# Side-chain replacements in a nanobody against ribosomal protein uL22

The target, large ribosomal subunit protein uL22 from Gloeobacter violaceus: MADEVKAVARFIRMSPFKVRRILDQIRGRSYQDALIILQFMPHAATEPIKKVLESAAANAEHNFSLDRRALVVSTAFADGGPVLKRFRAGDRGRARPVRKRTSHITVAVRSTSEVE

The starting binder, a 124-residue nanobody: QVQLVESGGGLVQPGGSLRLSCVASGFTSSTSSRIVYGWFRQAPGKEREGLSLILSGRGSSTSYSDSVKGRFTISRDNAKNTVYLQMNSLKPEDTAVYYCVAYLYGGYGITPYWGQGTQVTVSS

A model of the two together, with the target as the first chain:
């Protein structure tokens, strides 16, 4: 079994739940199909994932001389990152806590002789 | 020259069905099975919304947006270079211009080709 080539994006300001729903759409797909799926979805939700996927493919091509056309998304997952605690002005001067979830996104690709 | 021509639009009552067709021309037979087709729509005053994809390769898998999953079905006939969108249980909010798109893989890029669109109106 060929080794995976991965990329990681950390501290993405998006909840892991939302990220995982998008990752489920690309896991197991060819690199080119995954790019089309991500382009198809709303840009704001998919942009960090597209960047990680492209980085994994670039690593595979640059570091291991693999052909992007032969890559498959072999691993895709998200971990919960730090919860960013924010405050905004509330009634009568009280601060209201607001939570901003973050994610760490891992995408790995593998080359195979039969991607198509 | 690559061309996509949509047909099958029209006026339909809520709860009704329509089947859209999109005929692609200008692709070679060796590339026709590698094409990814999709459907988009755009209602007045709204952003273009992706509805469905039918992917190339083994298994020819499909993807749907949440707004149409379970109601719309994409299919393809590679021999005719035609993609279809079966739309069931239509609602007034489905009123839009529907566009066919074809994606052709390049070496390092993906080239989209768009049709001219067909109007779908869902009204009593």

The site centred on a helical stretch of the target, where hydrophobic Leu35, Ile36, Ile37 and Phe40 lay among polar Gln32, Asp33 and Gln39. Target Arg29, Glu61, Arg68 and Arg69 added charged groups nearby. At the start, binder Val36, Leu53, Tyr103, Tyr105 and Ile110 gathered around target Ile36, and the binder's framework Phe40 met the target's Phe40.

All structures and effects described here came from a structure prediction model, and real binding may differ. Residues are numbered sequentially along each chain, without an antibody scheme. Each mutant was compared with its parent sequence, the best design up to that point.

## 1. Leu53Ile, Leu55His and Tyr108His

With Leu53Ile and Leu55His in CDR2 and Tyr108His in CDR3, the mutant was expected to be a weaker binder and was set aside. The two leucines had covered target Ile37, with Leu53 also reaching Ile36 and Phe40, while Tyr108 lay against target Arg68. The mutant could not be placed reliably, so its contacts offered no explanation.

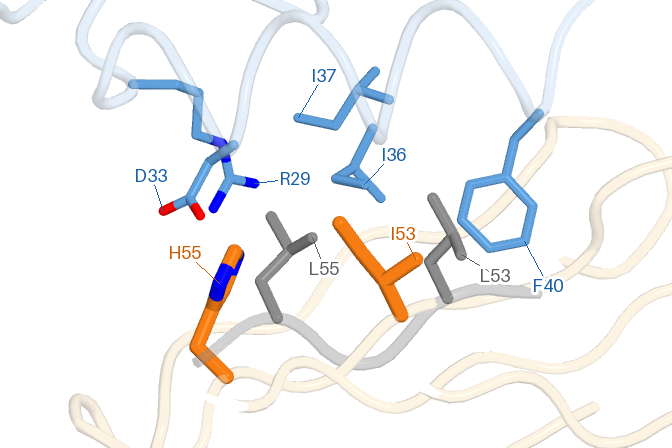
Leu53Ile and Leu55His, with old side chains in gray, new ones in orange, and target Arg29, Asp33, Ile36, Ile37 and Phe40 in blue. These views use one predicted model apiece and draw its polar contacts as dashes; the text goes by what most predictions agree on, which may be fewer bonds.

## 2. Arg58Val and Tyr105Leu

Arg58Val in CDR2 and Tyr105Leu in CDR3 left predicted binding about the same, and the parent sequence stayed. Neither residue at 58 held a lasting contact. Leu105 still met target Gln32 but gave up the tyrosine's contact with Ile36 and hydrogen bond to Asp33, suggesting that these contributed little here.

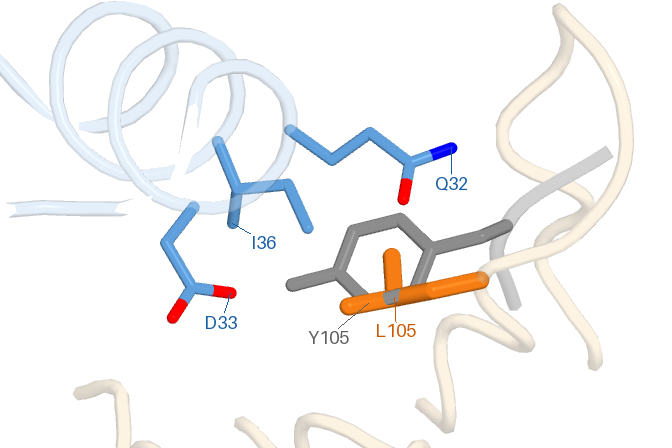
Tyr105Leu beside target Gln32, Asp33 and Ile36.

## 3. Tyr105Ser, Gly106Ala and Gly107Tyr

The CDR3 replacements Tyr105Ser, Gly106Ala and Gly107Tyr were expected to give a stronger binder, and all were carried forward. Ser105 kept only the contact with target Gln32, to which Ala106 now made a backbone hydrogen bond. Where Gly107 had grazed the surface, tyrosine lay against target Glu61, Arg68 and Arg69 and hydrogen-bonded to Glu61. That added coverage plausibly helped, although this mutant did not separate the three changes.

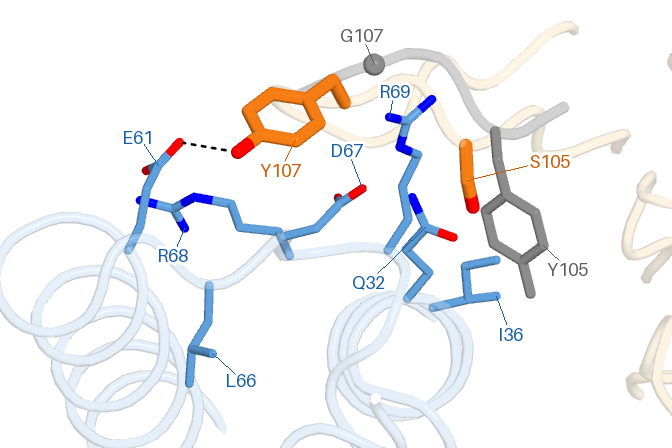
Gly107Tyr and Tyr105Ser with target residues including Gln32, Glu61, Arg68 and Arg69.

## 4. Tyr103Phe and Thr111Ile

Pairing Tyr103Phe with Thr111Ile in CDR3 was expected to weaken binding, so neither was kept. Phe103 remained on target Ile36 but lacked the contact that Tyr103 made with Gln39 in the parent sequence. Position 111 had no stable contact either way. The missing hydroxyl may have mattered, though an effect of Ile111 on the loop was also possible.

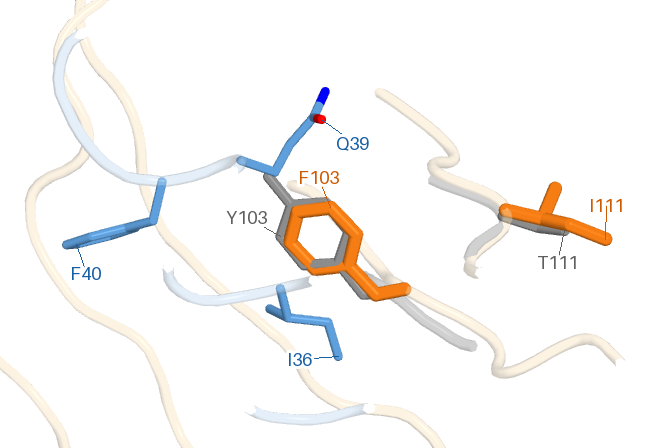
Tyr103Phe and Thr111Ile with target Ile36, Gln39 and Phe40.

## 5. Leu55Phe

Leu55Phe in CDR2 was expected to make a stronger binder and entered the parent sequence. Leucine had by then rested only on target Arg29, whereas phenylalanine spanned Arg29, Asp33 and Ile37. The broad ring probably filled this edge of the hydrophobic patch better. Elsewhere, binder Tyr108 gained a hydrogen bond to target Glu61.

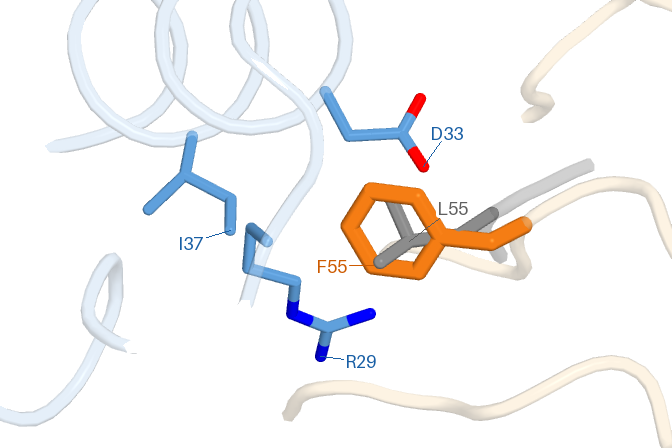
Leu55Phe beside target Arg29, Asp33 and Ile37.

## 6. Ser105Leu

The Ser105Leu mutant was expected to be a much weaker binder and was dropped. Both side chains touched target Gln32, but binder Tyr107 and Tyr108 came away from target Arg68, and Tyr108 lost its hydrogen bond to Glu61. Since leucine had been tolerated in mutant 2, bulk here seemed to become costly once the loop carried Ala106 and Tyr107.

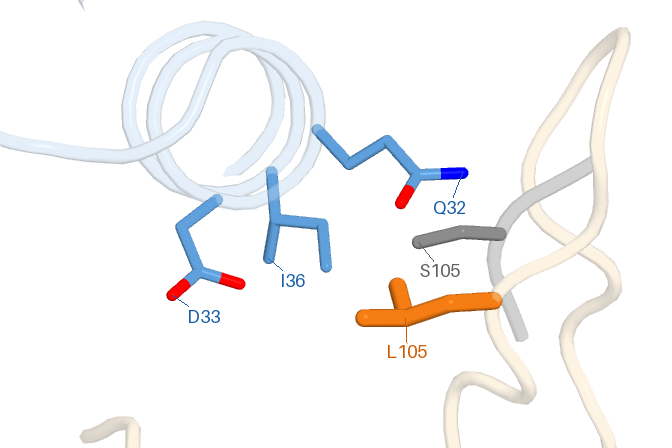
Ser105Leu near target Gln32, Asp33 and Ile36.

## 7. Tyr37Phe and Pro112Asn

Tyr37Phe in CDR1 and Pro112Asn in CDR3 made no clear difference to expected binding and were not adopted. Binder position 37 formed no persistent contact with either ring, and Asn112 only brushed target Gln39, as proline had.

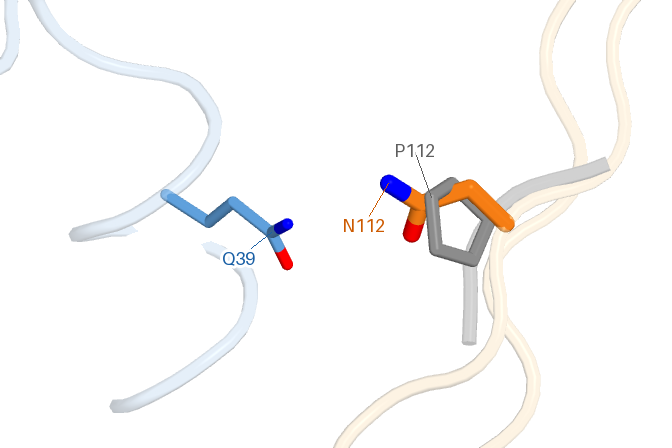
Pro112Asn near target Gln39.

## 8. Ala106Gly and Ile110Leu

From Ala106Gly and Ile110Leu in CDR3, a much weaker binder was expected, and the parent sequence stood. Gly106 preserved the backbone hydrogen bond to target Gln32, and Leu110 still covered target Leu35 and Ile36. However, binder Tyr107 left target Arg68, and Tyr108 no longer bonded to Glu61. Glycine's flexibility or leucine's different branching may have shifted the loop.

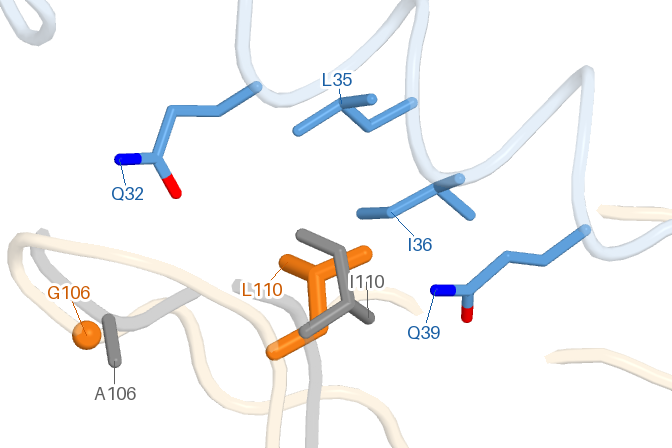
Ile110Leu and Ala106Gly with target Gln32, Leu35, Ile36 and Gln39.

## 9. Arg58Ser and Pro112Glu

The mutant carrying Arg58Ser and Pro112Glu was expected to be a stronger binder and became the parent sequence. Glu112 hydrogen-bonded to target Gln39, which proline had only skimmed, and binder Tyr108 settled against target Glu61. Position 58 still had no regular partner. A carboxylate able to reach the glutamine's amide was the likelier cause, but neither replacement was tested alone.

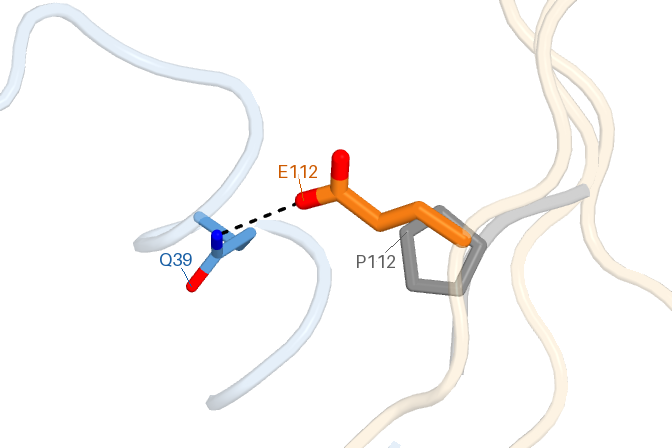
Pro112Glu near target Gln39.

## 10. Leu53Ile, Ser105Glu and Ile110Met

Together, Leu53Ile, Ser105Glu and Ile110Met were expected to weaken binding greatly and were discarded. Ile53 retained leucine's contacts, but Glu105 met target Arg69 instead of Gln32, and Met110 held target Ile36 without Leu35. Binder Tyr107 also lost target Glu61 and Arg68, which pointed to a disturbed CDR3.

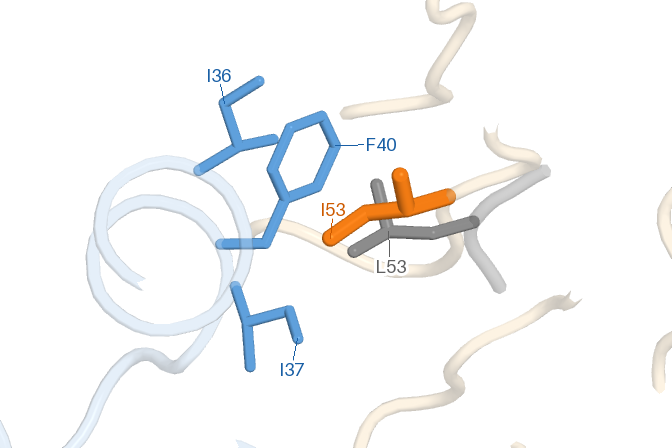
Leu53Ile beside target Ile36, Ile37 and Phe40.

## 11. Phe55Ser, Ser61Asp and Tyr107Ile

Phe55Ser and Ser61Asp in CDR2, with Tyr107Ile in CDR3, gave a much weaker predicted binder that was not kept. All three new residues made only glancing contact, and binder Tyr108 lost target Glu61 and Arg68. New hydrogen bonds from the binder's Thr62 backbone and Ser63 to target Arg29 apparently could not offset the removal of two aromatic rings.

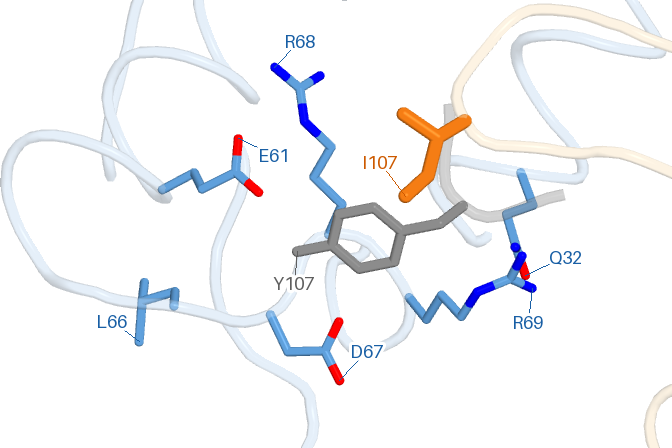
Tyr107Ile with target residues including Glu61, Arg68 and Arg69.

## 12. Phe55Asn

Phe55Asn alone was expected to produce a much weaker binder, so phenylalanine stayed. The ring's spread over target Arg29, Asp33 and Ile37 shrank to a faint touch on Asp33, and binder Tyr108 no longer rested against target Glu61. A short polar amide seemed unable to stand in for a wide nonpolar face.

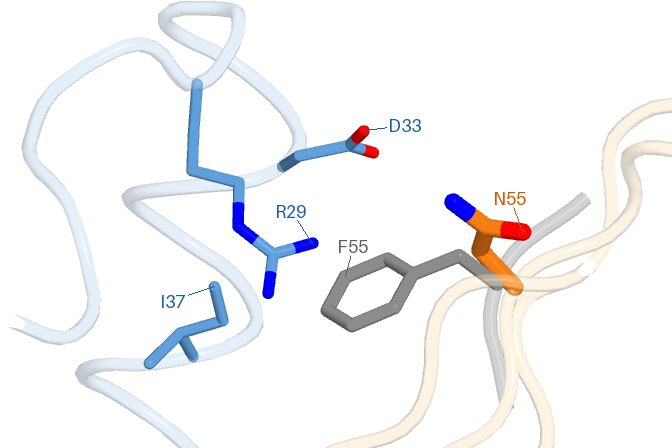
Phe55Asn beside target Arg29, Asp33 and Ile37.

## 13. Ser61Ile

With Ser61Ile, the nanobody was expected to bind about as well as the parent sequence, which was retained. Isoleucine could not reproduce serine's hydrogen bond to target Arg29 and scarcely reached that residue. The bond therefore appeared dispensable, perhaps because water could satisfy the arginine instead.

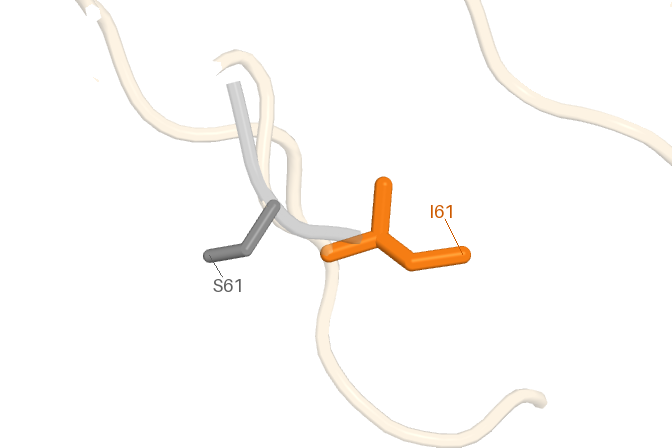
Ser61Ile, with the old binder laid onto the new pose and no target residue close enough to draw.

## 14. Gly109Asp

Gly109Asp in CDR3 left expected binding essentially unchanged and was not carried forward. Neither residue engaged the target consistently, which probably explained why a charge was tolerated between two interface positions.

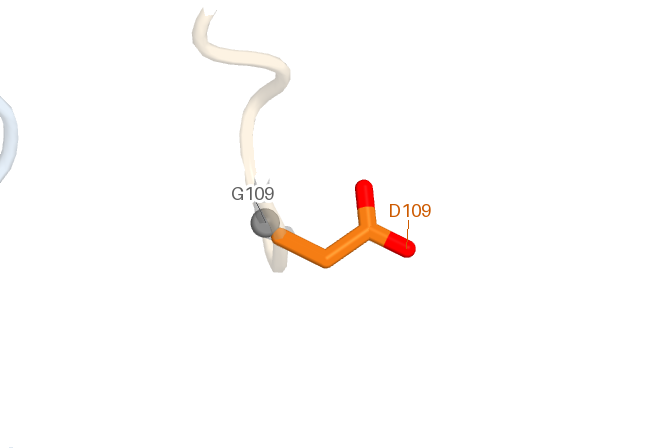
Gly109Asp, with no target residue near enough to show.

## 15. Phe55Leu, Ser105Arg and Tyr108Leu

Combining Phe55Leu, Ser105Arg and Tyr108Leu was expected to yield a far weaker binder, and the parent sequence remained. Arg105 added a salt bridge to target Asp33, but Leu55 only grazed Arg29 and Asp33. Leu108 kept target Arg68 while losing Glu61, and binder Tyr107 slipped off Arg68. The new charge pair seemingly counted for less than the lost aromatic contacts.

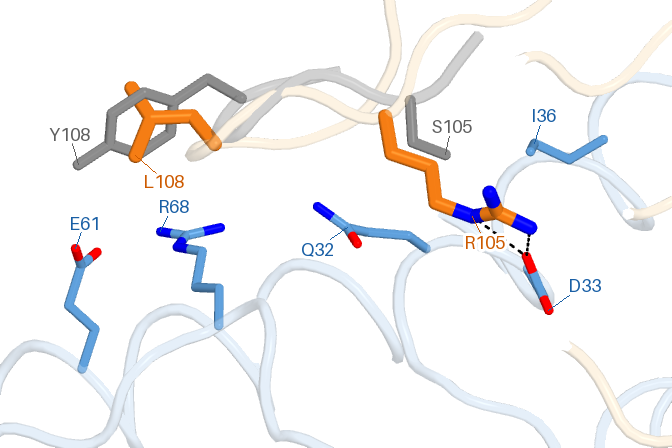
Tyr108Leu and Ser105Arg with target Gln32, Asp33, Ile36, Glu61 and Arg68.

## 16. Tyr107Gly

The Tyr107Gly mutant was expected to be a weaker binder, so tyrosine was kept. Glycine lost the hydrogen bond to target Glu61 and the close fit against Glu61, Arg68 and Arg69, leaving light touches on Gln32 and Arg69. This single replacement supported the inference that Tyr107 had contributed to the gain in mutant 3.

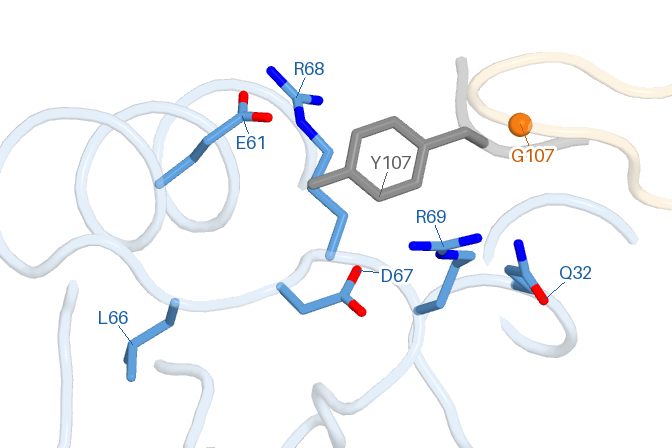
Tyr107Gly with target residues including Gln32, Glu61, Arg68 and Arg69.

## 17. Leu53Gln, Tyr107Gln and Tyr108Ile

After Leu53Gln, Tyr107Gln and Tyr108Ile, predicted binding fell sharply, and the mutant was set aside. No dependable arrangement of the complex emerged, so the new contacts were unknown. Plausible costs were a polar group where leucine had covered target Ile36, Ile37 and Phe40, and the loss of both hydroxyls that had bonded to target Glu61.

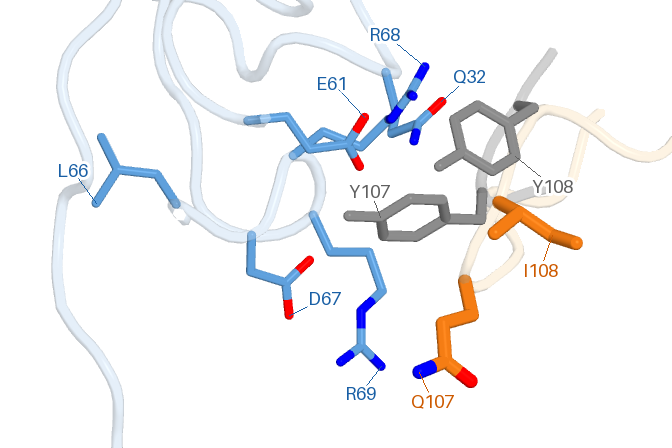
Tyr107Gln and Tyr108Ile with target residues including Glu61, Arg68 and Arg69.

## 18. Tyr103Leu, Tyr108Asn and Glu112Asp

A CDR3 bearing Tyr103Leu, Tyr108Asn and Glu112Asp was expected to make a much weaker binder and was not adopted. Leu103 stayed on target Ile36 but traded Gln39 for Phe40. Asn108 and Asp112 held no lasting contacts, and binder Tyr107 no longer lay against target Glu61. The shorter side chains may have been unable to reach their former partners.

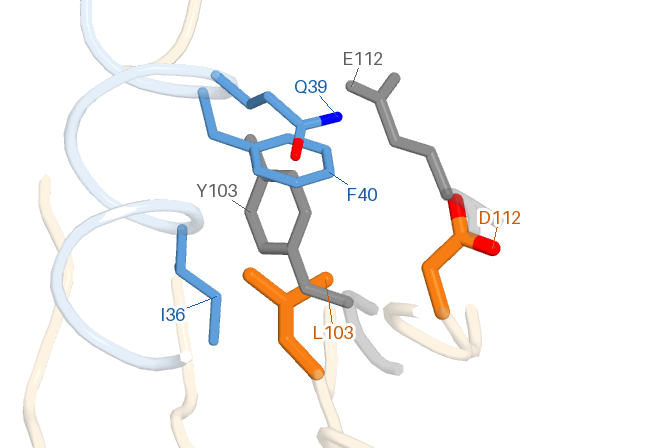
Tyr103Leu and Glu112Asp with target Ile36, Gln39 and Phe40.

## 19. Leu53Gln, Tyr103Lys and Tyr108Leu

Leu53Gln, Tyr103Lys and Tyr108Leu were expected to give a far weaker binder, leaving the parent sequence in place. The mutant's position on the target was too uncertain to assign contacts. Binder Leu53 and Tyr103 had both covered target Ile36, where burying an amide and a charge would probably be costly, and Leu108 lacked the hydroxyl that had bonded to target Glu61.

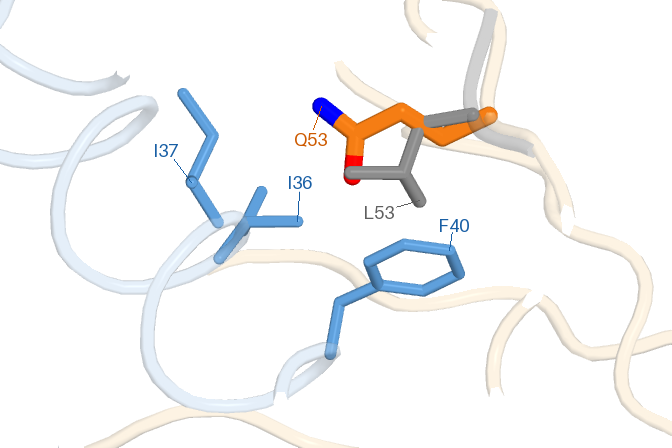
Leu53Gln, with the mutant laid onto the parent's pose, beside target Ile36, Ile37 and Phe40.

## The final design

Mutant 9 was the best overall and was expected to be a much stronger binder than the starting design. It carried Leu55Phe, Arg58Ser, Tyr105Ser, Gly106Ala, Gly107Tyr and Pro112Glu.

Its sequence: QVQLVESGGGLVQPGGSLRLSCVASGFTSSTSSRIVYGWFRQAPGKEREGLSLIFSGSGSSTSYSDSVKGRFTISRDNAKNTVYLQMNSLKPEDTAVYYCVAYLSAYYGITEYWGQGTQVTVSS

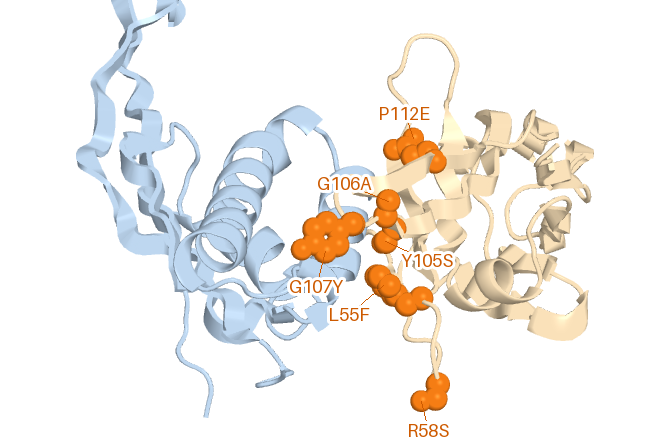
The whole final complex, with the target in pale blue, the binder in pale orange and side chains that differ from the start as orange spheres.

## What this target wants from a binder

The predictions favored hydrophobic cover for target Leu35, Ile36, Ile37 and Phe40, supplied by binder Val36, Phe40, Leu53, Tyr103 and Ile110. Around that core they favored aromatic rings: Phe55 across target Arg29, Asp33 and Ile37, and Tyr107 and Tyr108 against target Arg68, each hydrogen-bonded to Glu61. Single replacements supported Phe55 and Tyr107, while the evidence for binder positions 53, 103, 108 and 110 came only from combined changes. Binder Val36 and Phe40 were never varied.

Within CDR3, the preferred arrangement had small Ser105 and Ala106 beside target Gln32, and a glutamate at 112 long enough to reach target Gln39. Binder positions 37, 61 and 109 tolerated the replacements tried, and position 58 made no lasting contact.

The predictions disfavored a small polar residue at binder position 55, bulk at 105 once Tyr107 was present, and mutants that removed the tyrosines at 103, 107 or 108 or put polar groups into the core. Even conservative CDR3 changes could keep their own contacts while loosening those of Tyr107 and Tyr108, so the favored designs were those that kept both rings seated on the target.